A methionine on one helix of the target, an HTH luxR-type domain-containing protein from Actinomycetes, lies where CDR1 and CDR2 of a 118-residue nanobody converge. All structures and effects on binding described here are computed rather than measured, and may be mistaken.

Target sequence: MHQSPGAAARSSRPAQSSRPALSSRERQILRHLAEGCTYAGTARRIGISVHTVDGYLRRIRAKTGVHTQAELIRLALMLGL

Starting nanobody: EVQLQESGGGLVQAGGSLRLSCAASGSTSSIILKGWYRQAPGKQREVVAVINSGGRIYYVDSVKGRFTISRDNAKNTVYLQMNSLKPEDTAVYYCNVVVSGDEIRFEWGKGTLVTVSS

This is the structural model for those sequences.
Amino acid sequence: MHQSPGAAARSSRPAQSSRPALSSRERQILRHLAEGCTYAGTARRIGISVHTVDGYLRRIRAKTGVHTQAELIRLALMLGL
Amino acid sequence: EVQLQESGGGLVQAGGSLRLSCAASGSTSSIILKGWYRQAPGKQREVVAVINSGGRIYYVDSVKGRFTISRDNAKNTVYLQMNSLKPEDTAVYYCNVVVSGDEIRFEWGKGTLVTVSS
Repeated sequence: MHQSPGAAARSSRPAQSSRPALSSRERQILRHLAEGCTYAGTARRIGISVHTVDGYLRRIRAKTGVHTQAELIRLALMLGL
Repeated sequence: EVQLQESGGGLVQAGGSLRLSCAASGSTSSIILKGWYRQAPGKQREVVAVINSGGRIYYVDSVKGRFTISRDNAKNTVYLQMNSLKPEDTAVYYCNVVVSGDEIRFEWGKGTLVTVSS
């Protein structure tokens, strides 16, 4: 049969064609970055560890397709967060 | 729901030019950011150029001075003029829009292949 073993691999969607959305915590983290907060500052303001902020940033990168901290800050500013 | 239709990719010699287009249809009034990403073989998708609803523009450093993003709001279309193309620009180029509502959603086109030969 025409079984495509890499169906996910041929998809143009970055796993988010089913409309991945930024969670409220992910938006909150981006907002703090746009305000000029460091990762540590963001963690303190939210009340979570820096390690947990890194985990959220990995999810944000996967959803948004931007990867560097500078690009994330730029994205947050461009979104008006 | 927003649907995206890309066009304009193809094969071009180094130093050449291409113009990409992406027409958006559906519920387009909530779009707050639009633009172009690309993914070269074996690499992660990266931002190329984006423009927000206020008209602010960002380019990745590697394309500044060579690529120009523009839009036609009456046609719900975003363009990428690519000049002085280099083999390293070879990638699948994806249109992207960001839609604001109860959630912030990222919607992606199917991609259009750009191949720059030396």

Numbering is sequential along each chain and follows no antibody scheme. The methionine is target M78, and the nanobody's CDR1 also covers its neighbor L79. The framework meets target T64 through H67, while CDR3 runs along the target loop from R19 to L22. Each round compares one nanobody mutation with the working design, the best so far, beginning with the starting sequence.

## Round 1: E103->K

E103, in CDR3, rests against target A21. Reversing its charge with E103->K is predicted to be neutral, and the working design stays the same. Lysine keeps the A21 contact. Neither residue forms a salt bridge with the target, so the sign of the charge probably matters little here.

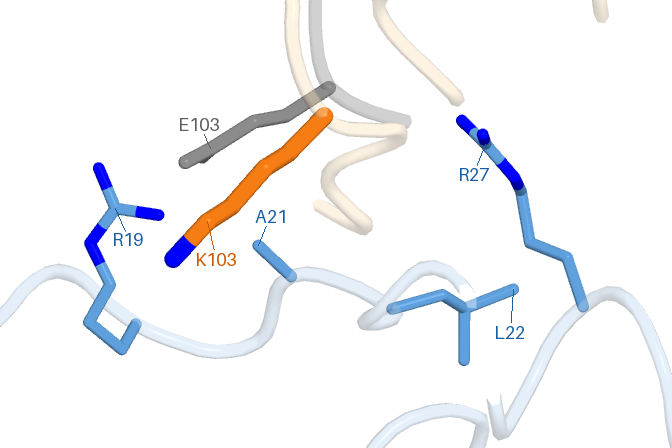
E103->K near target R19, A21, L22 and R27, with the old side chain in gray, the new one in orange and target residues in blue. Dashes in these pictures mark polar contacts in a single prediction; the description keeps to bonds found in a majority of the models.

## Round 2: I104->F

I104, in CDR3, shares a backbone hydrogen bond with target L22 and leans on target R27. I104->F is predicted to strengthen binding and enters the working design. Phenylalanine retains these interactions and extends to target L79 and L81, while the backbone of nanobody D102 gains a hydrogen bond to R27. The ring likely covers nonpolar surface that isoleucine is too short to reach.

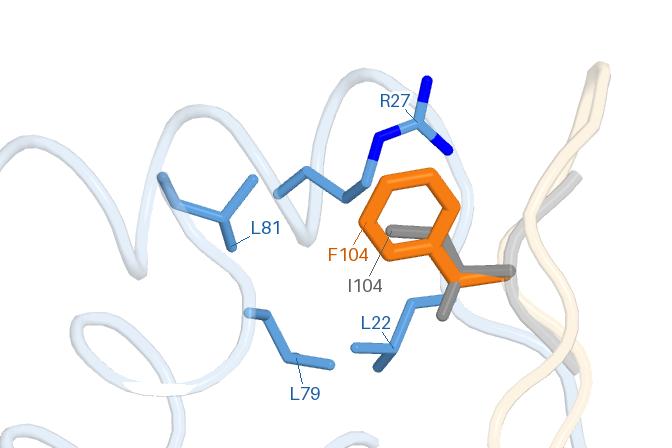
I104->F with target L22, R27, L79 and L81.

## Round 3: F106->W

F106 of CDR3 sits among target P20, L22, T64 and L75, with a backbone hydrogen bond to P20. With F106->W, predicted affinity is lower, so phenylalanine stays. Tryptophan preserves these contacts and adds target L79, but nanobody V50 loses touch with target M78. The larger ring may shift the nanobody enough to loosen the fit elsewhere.

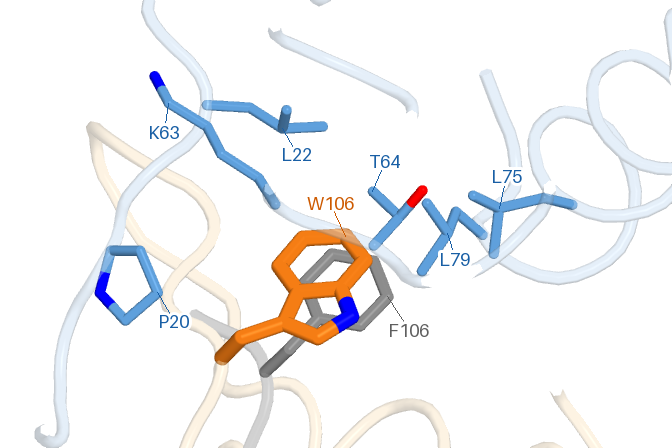
F106->W with target P20, L22, K63, T64, L75 and L79.

## Round 4: N52->P

N52, in CDR2, lies against target M78 and hydrogen-bonds to its backbone. N52->P is predicted to impair binding severely and is discarded. No reliable arrangement of the complex emerges, leaving no contacts to interpret. Proline cannot donate a hydrogen bond and restricts the backbone, either of which could disrupt the hold on M78.

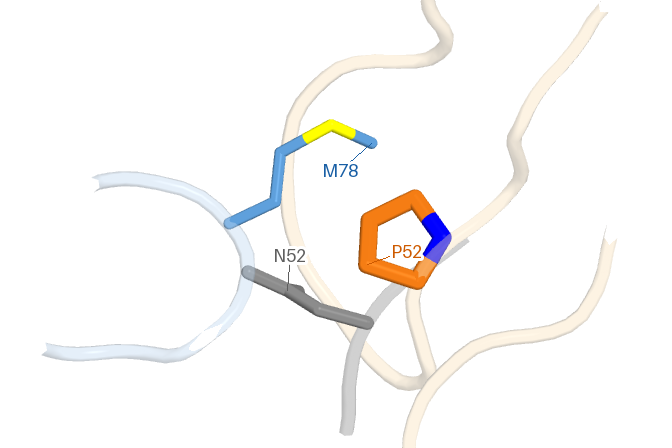
N52->P beside target M78.

## Round 5: F106->N

F106->N replaces the ring lying among target P20, L22, T64 and L75 with a small amide. The variant is about level by the score and is not adopted. The nanobody is modelled in a different pose, where N106 hydrogen-bonds to target R74. The tie therefore compares different binding modes and does not show that asparagine suits the original pocket.

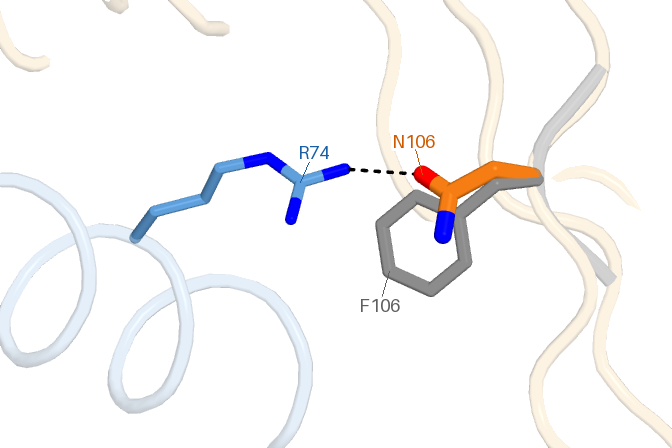
F106->N near target R74, with the old nanobody superimposed on the new pose.

## Round 6: N52->D

N52->D puts a carboxylate in place of the amide that bonds to the backbone of target M78. Predicted affinity is far lower, and N52 is retained. As with proline, the complex cannot be placed with confidence. Aspartate nearly matches asparagine in shape but lacks its hydrogen-bond donor, and its negative charge would be poorly suited to a backbone carbonyl, the likely partner.

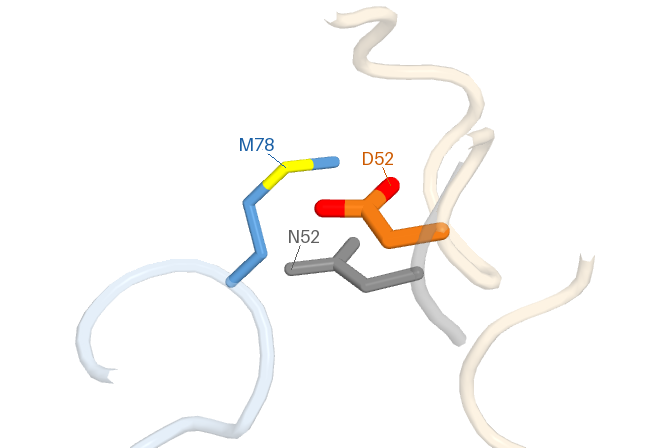
N52->D beside target M78.

## Round 7: Y58->Q

Y58, in CDR2, spans target R74 and M78 in the working design. Y58->Q is predicted to leave binding essentially unchanged and is not carried forward. Glutamine still touches M78 but gives up R74, suggesting that the ring's contact with this arginine contributes little.

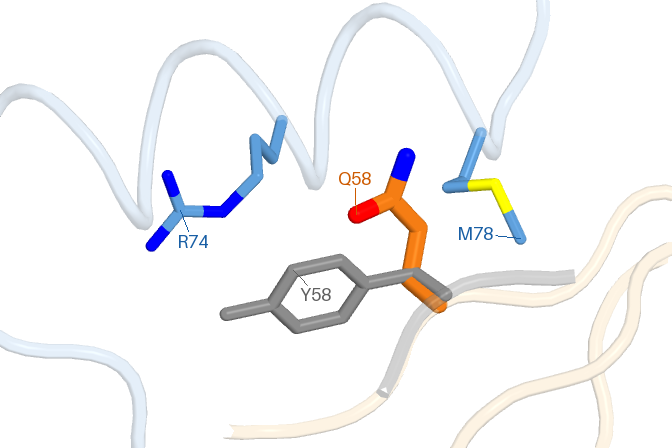
Y58->Q with target R74 and M78.

## Round 8: L33->I

L33 of CDR1 nestles against target M78 and L79. The isomeric substitution L33->I is predicted to weaken binding, so leucine remains. Isoleucine touches the same residues, but nanobody I32 and V98 lose target L79, and nanobody Y58 loses M78. Branching closer to the backbone probably disturbs how the surrounding side chains settle onto the helix.

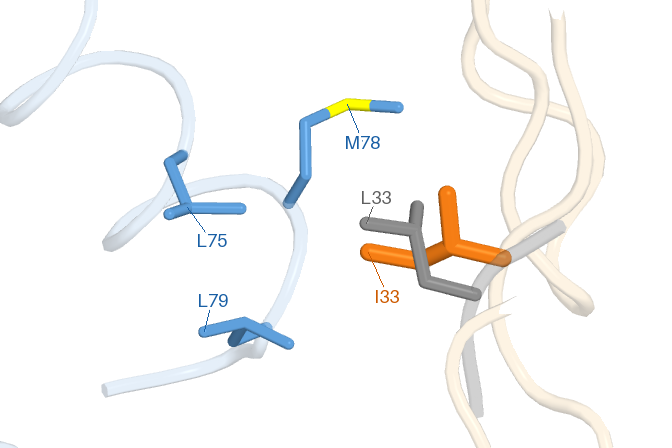
L33->I with target L75, M78 and L79.

## Round 9: F104->Q

F104 contacts target R27, L79 and L81 and makes a backbone hydrogen bond with L22. F104->Q is far inferior by the score and is rejected. Glutamine keeps the hydrogen bond and R27 but loses L79 and L81. A new salt bridge between nanobody E107 and target R19 does not compensate, which points to the value of nonpolar coverage at position 104.

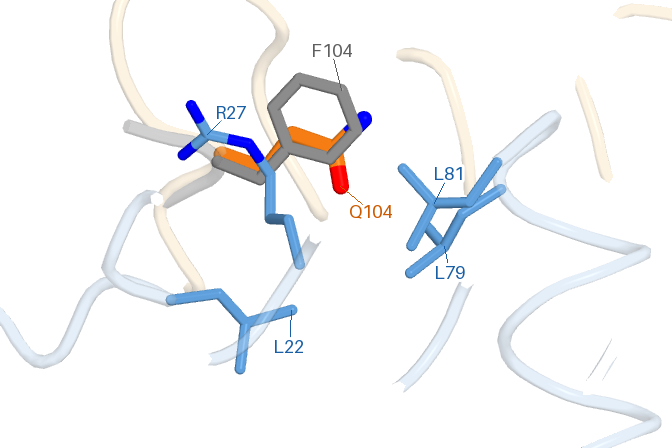
F104->Q with target L22, R27, L79 and L81.

## Round 10: E103->I

In the working design, E103 touches target S23 as well as A21. E103->I is predicted to be deleterious, and glutamate stays. Isoleucine contacts only A21. Given the neutral result with lysine, this position may prefer a long, flexible, polar side chain of either charge to a branched hydrophobic one.

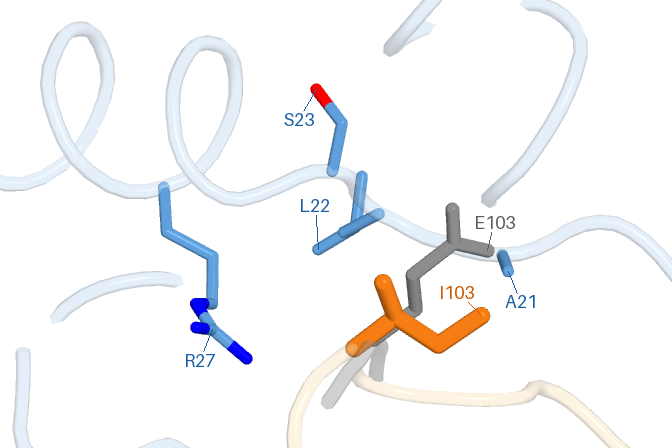
E103->I with target A21, L22, S23 and R27.

## Round 11: F104->L

F104->L substitutes a smaller aliphatic side chain for the ring that meets target R27, L79 and L81. Predicted affinity is lower, and the working design keeps phenylalanine. Leucine holds R27, L81 and the backbone bond to target L22 but misses L79, while nanobody V50 and Y58 both lose target M78. The cost may come partly from this loosening at CDR2 and partly from leucine's shorter reach.

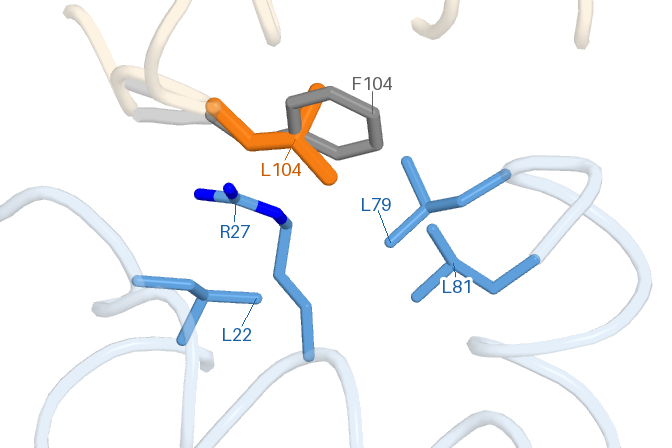
F104->L with target L22, R27, L79 and L81.

## Round 12: N52->Q

N52->Q lengthens the amide side chain that touches target M78 and bonds to its backbone. The mutation is predicted to impair binding and is set aside. Glutamine maintains both interactions, so the contacts alone do not explain the loss. Its donor group may be why it fares less poorly than proline or aspartate, while its extra length may strain the geometry.

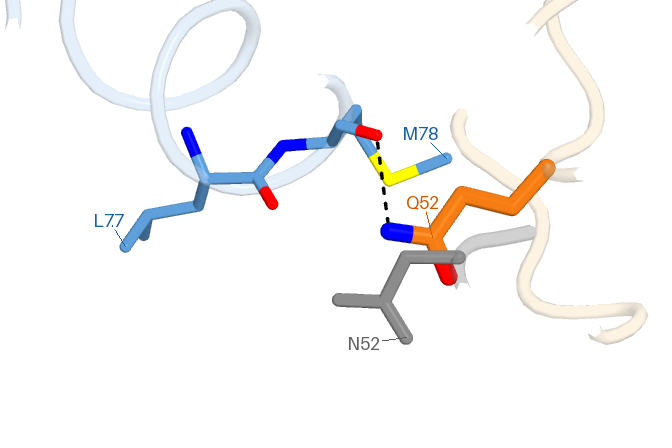
N52->Q with target L77 and M78.

## Round 13: R105->V

R105, in CDR3, only grazes target P20 and A21 in the working design. R105->V is superior by the score and is carried forward. Valine rests against target R19, and nanobody E107 now contacts that arginine and forms a salt bridge with it. R105 lay close to R19 in the starting complex, so removing its positive charge plausibly relieves repulsion and lets R19 approach E107.

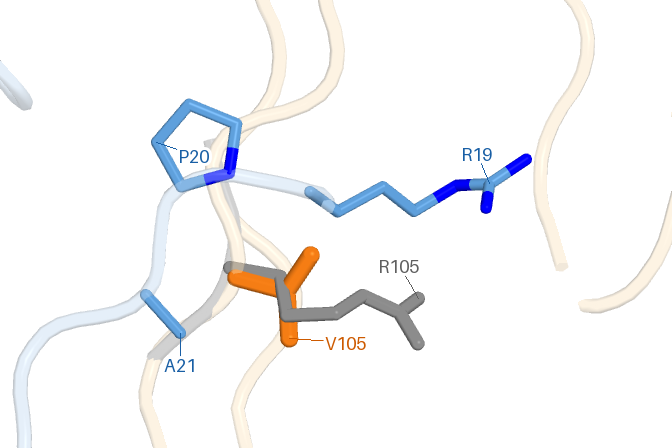
R105->V with target R19, P20 and A21.

## Round 14: I32->V

I32, in CDR1, presses against target L79. Shortening it with I32->V is predicted to weaken binding, and isoleucine is kept. Valine makes only marginal contact with L79, so the missing carbon probably leaves a gap. In CDR3, F104 gains contact with target L22 while E103 loses target S23.

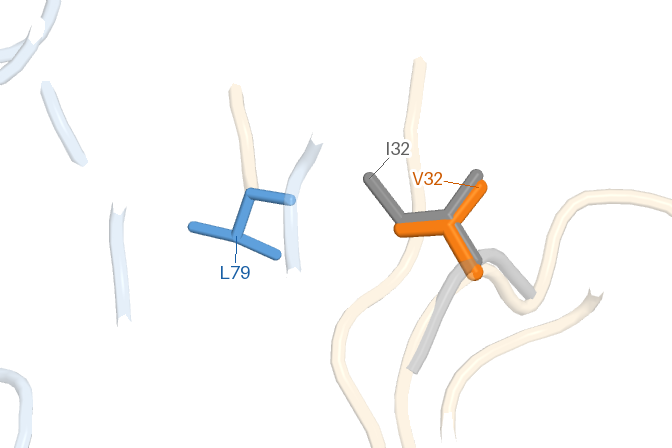
I32->V beside target L79.

## Round 15: D102->G

D102 of CDR3 hydrogen-bonds to target R27 through its backbone. Removing the side chain with D102->G gives a design that is inferior by the score and is dropped. The bond survives, nanobody F104 gains contact with target L22, and nanobody E103 loses target S23. These shifts offer no clear explanation, though glycine may make the loop too flexible or forfeit a longer-range attraction to R27.

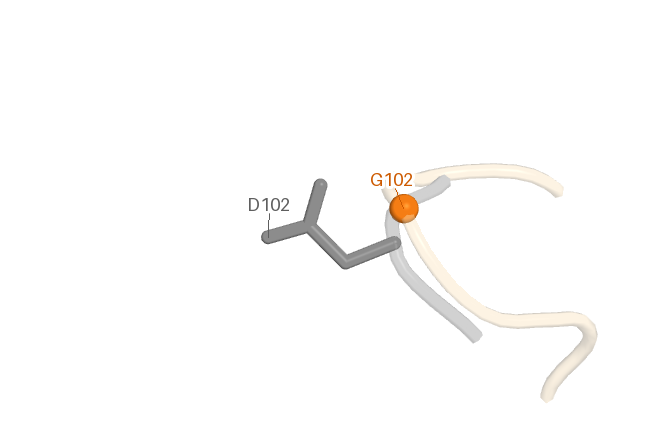
D102->G, with no target residue near enough to be drawn.

## Round 16: F106->M

F106 now contacts target L22 and T64, alongside its backbone bond with P20. F106->M is predicted to be strongly deleterious and is not retained. Methionine keeps the bond and T64 but loses L22. Together with the tryptophan result, this suggests that in the original pose the pocket suits the size and flat shape of a phenyl ring, and that hydrophobicity alone is insufficient.

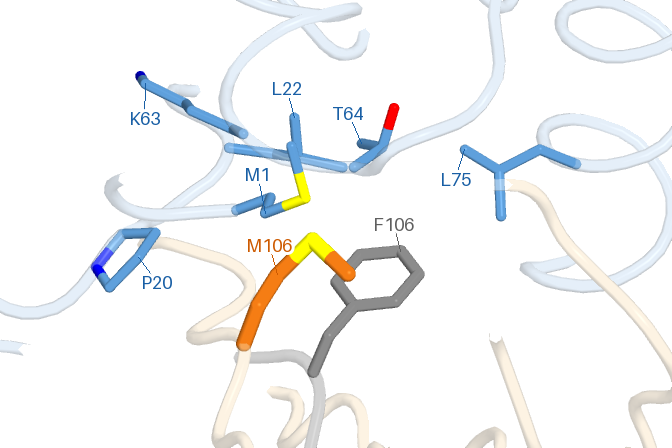
F106->M with target M1, P20, L22, K63, T64 and L75.

## Round 17: L33->F

L33->F enlarges the CDR1 side chain that meets target M78 and L79. Predicted affinity is much lower, leaving the working design unchanged. Phenylalanine keeps both residues and also reaches target L75, but nanobody Y58 loses M78, as it does with L33->I. The ring probably crowds a space that leucine already fills well.

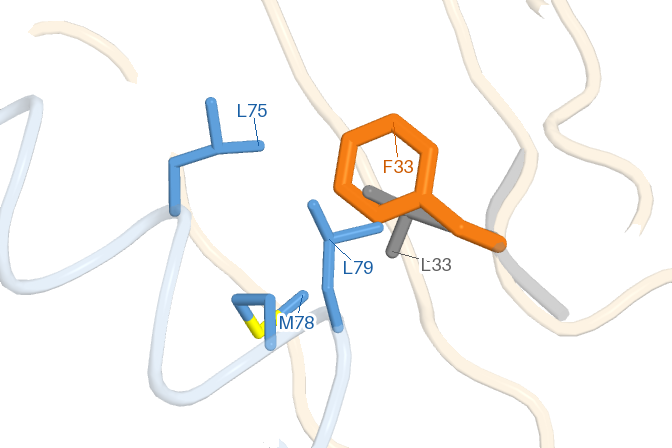
L33->F with target L75, M78 and L79.

## Round 18: V50->M

V50, in CDR2, touches target M78. V50->M is predicted to improve binding and joins the working design. Methionine has the same partner, so no new contact accounts for the gain. Its longer, flexible side chain may fit more closely against M78, a contact that valine loses in some earlier variants.

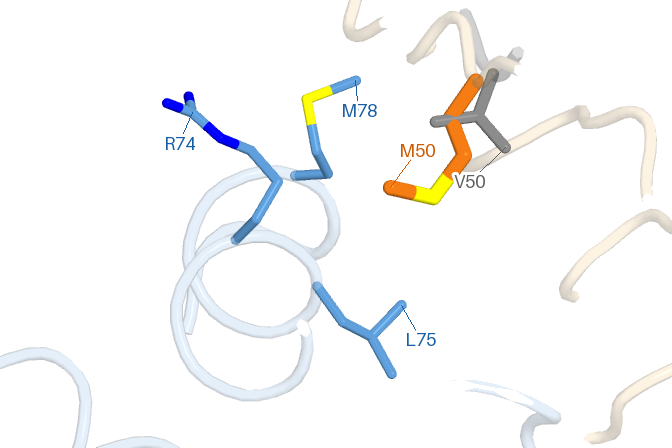
V50->M with target R74, L75 and M78.

## Round 19: F104->L

F104, still against target R27, L79 and L81, is again replaced by leucine, now with V105 and M50 present. This time F104->L is predicted to be neutral, and phenylalanine stays. Leucine keeps R27, L79 and the backbone bond to target L22 but misses L81. Nanobody D102 loses its bond to R27, while nanobody E1 gains a contact and salt bridge with target R19. Unlike in round 11, no M78 contact is lost, which, along with the new salt bridge, may explain why leucine is tolerated here.

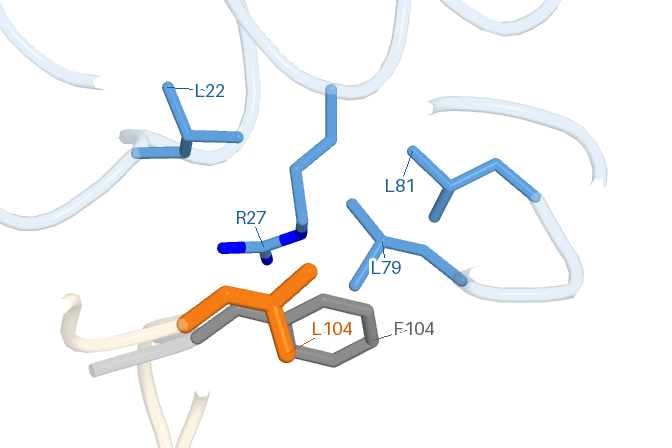
F104->L in the later working design, with target L22, R27, L79 and L81.

## Final design and target preferences

The best design is the one from round 18, carrying V50->M, I104->F and R105->V. It is far superior to the starting nanobody by the score, and its interface is predicted with confidence.

Final nanobody: EVQLQESGGGLVQAGGSLRLSCAASGSTSSIILKGWYRQAPGKQREVVAMINSGGRIYYVDSVKGRFTISRDNAKNTVYLQMNSLKPEDTAVYYCNVVVSGDEFVFEWGKGTLVTVSS

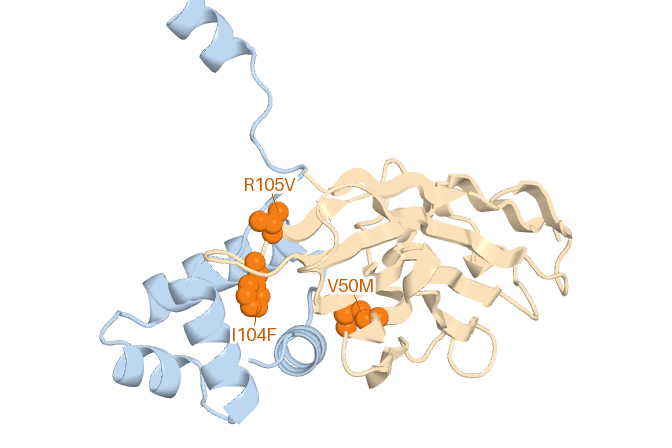
The final complex, with the target in pale blue, the nanobody in pale orange and side chains that differ from the start as orange spheres.

The predictions favor closely fitted nonpolar side chains around target M78 and L79: isoleucine at nanobody position 32, leucine at 33 and methionine at 50. Shortening I32, or changing the branching or bulk of L33, lowers predicted affinity. Position 52 favors asparagine, a short hydrogen-bond donor to the M78 backbone, over glutamine and especially over proline or aspartate. Position 58 tolerates glutamine as well as tyrosine.

In CDR3, the modelled backbone at positions 104 and 106 pairs with target L22 and P20. Position 104 favors a large hydrophobic residue covering target L79 and L81. Phenylalanine is the most dependable of those tried, leucine matches it in only one background, and polar glutamine is strongly disfavored. Position 106 favors phenylalanine over tryptophan or methionine, with asparagine matching it only in another pose. Near target R19, the predictions favor uncharged valine over arginine at 105, alongside a salt bridge from E107. Position 103 accepts glutamate or lysine, while isoleucine there and glycine at 102 are best avoided.

Framework residues Y37, Q44, R45, V47 and W108 complete the modelled interface against target T64 through H67 and E71. None is mutated, so their preferences remain untested.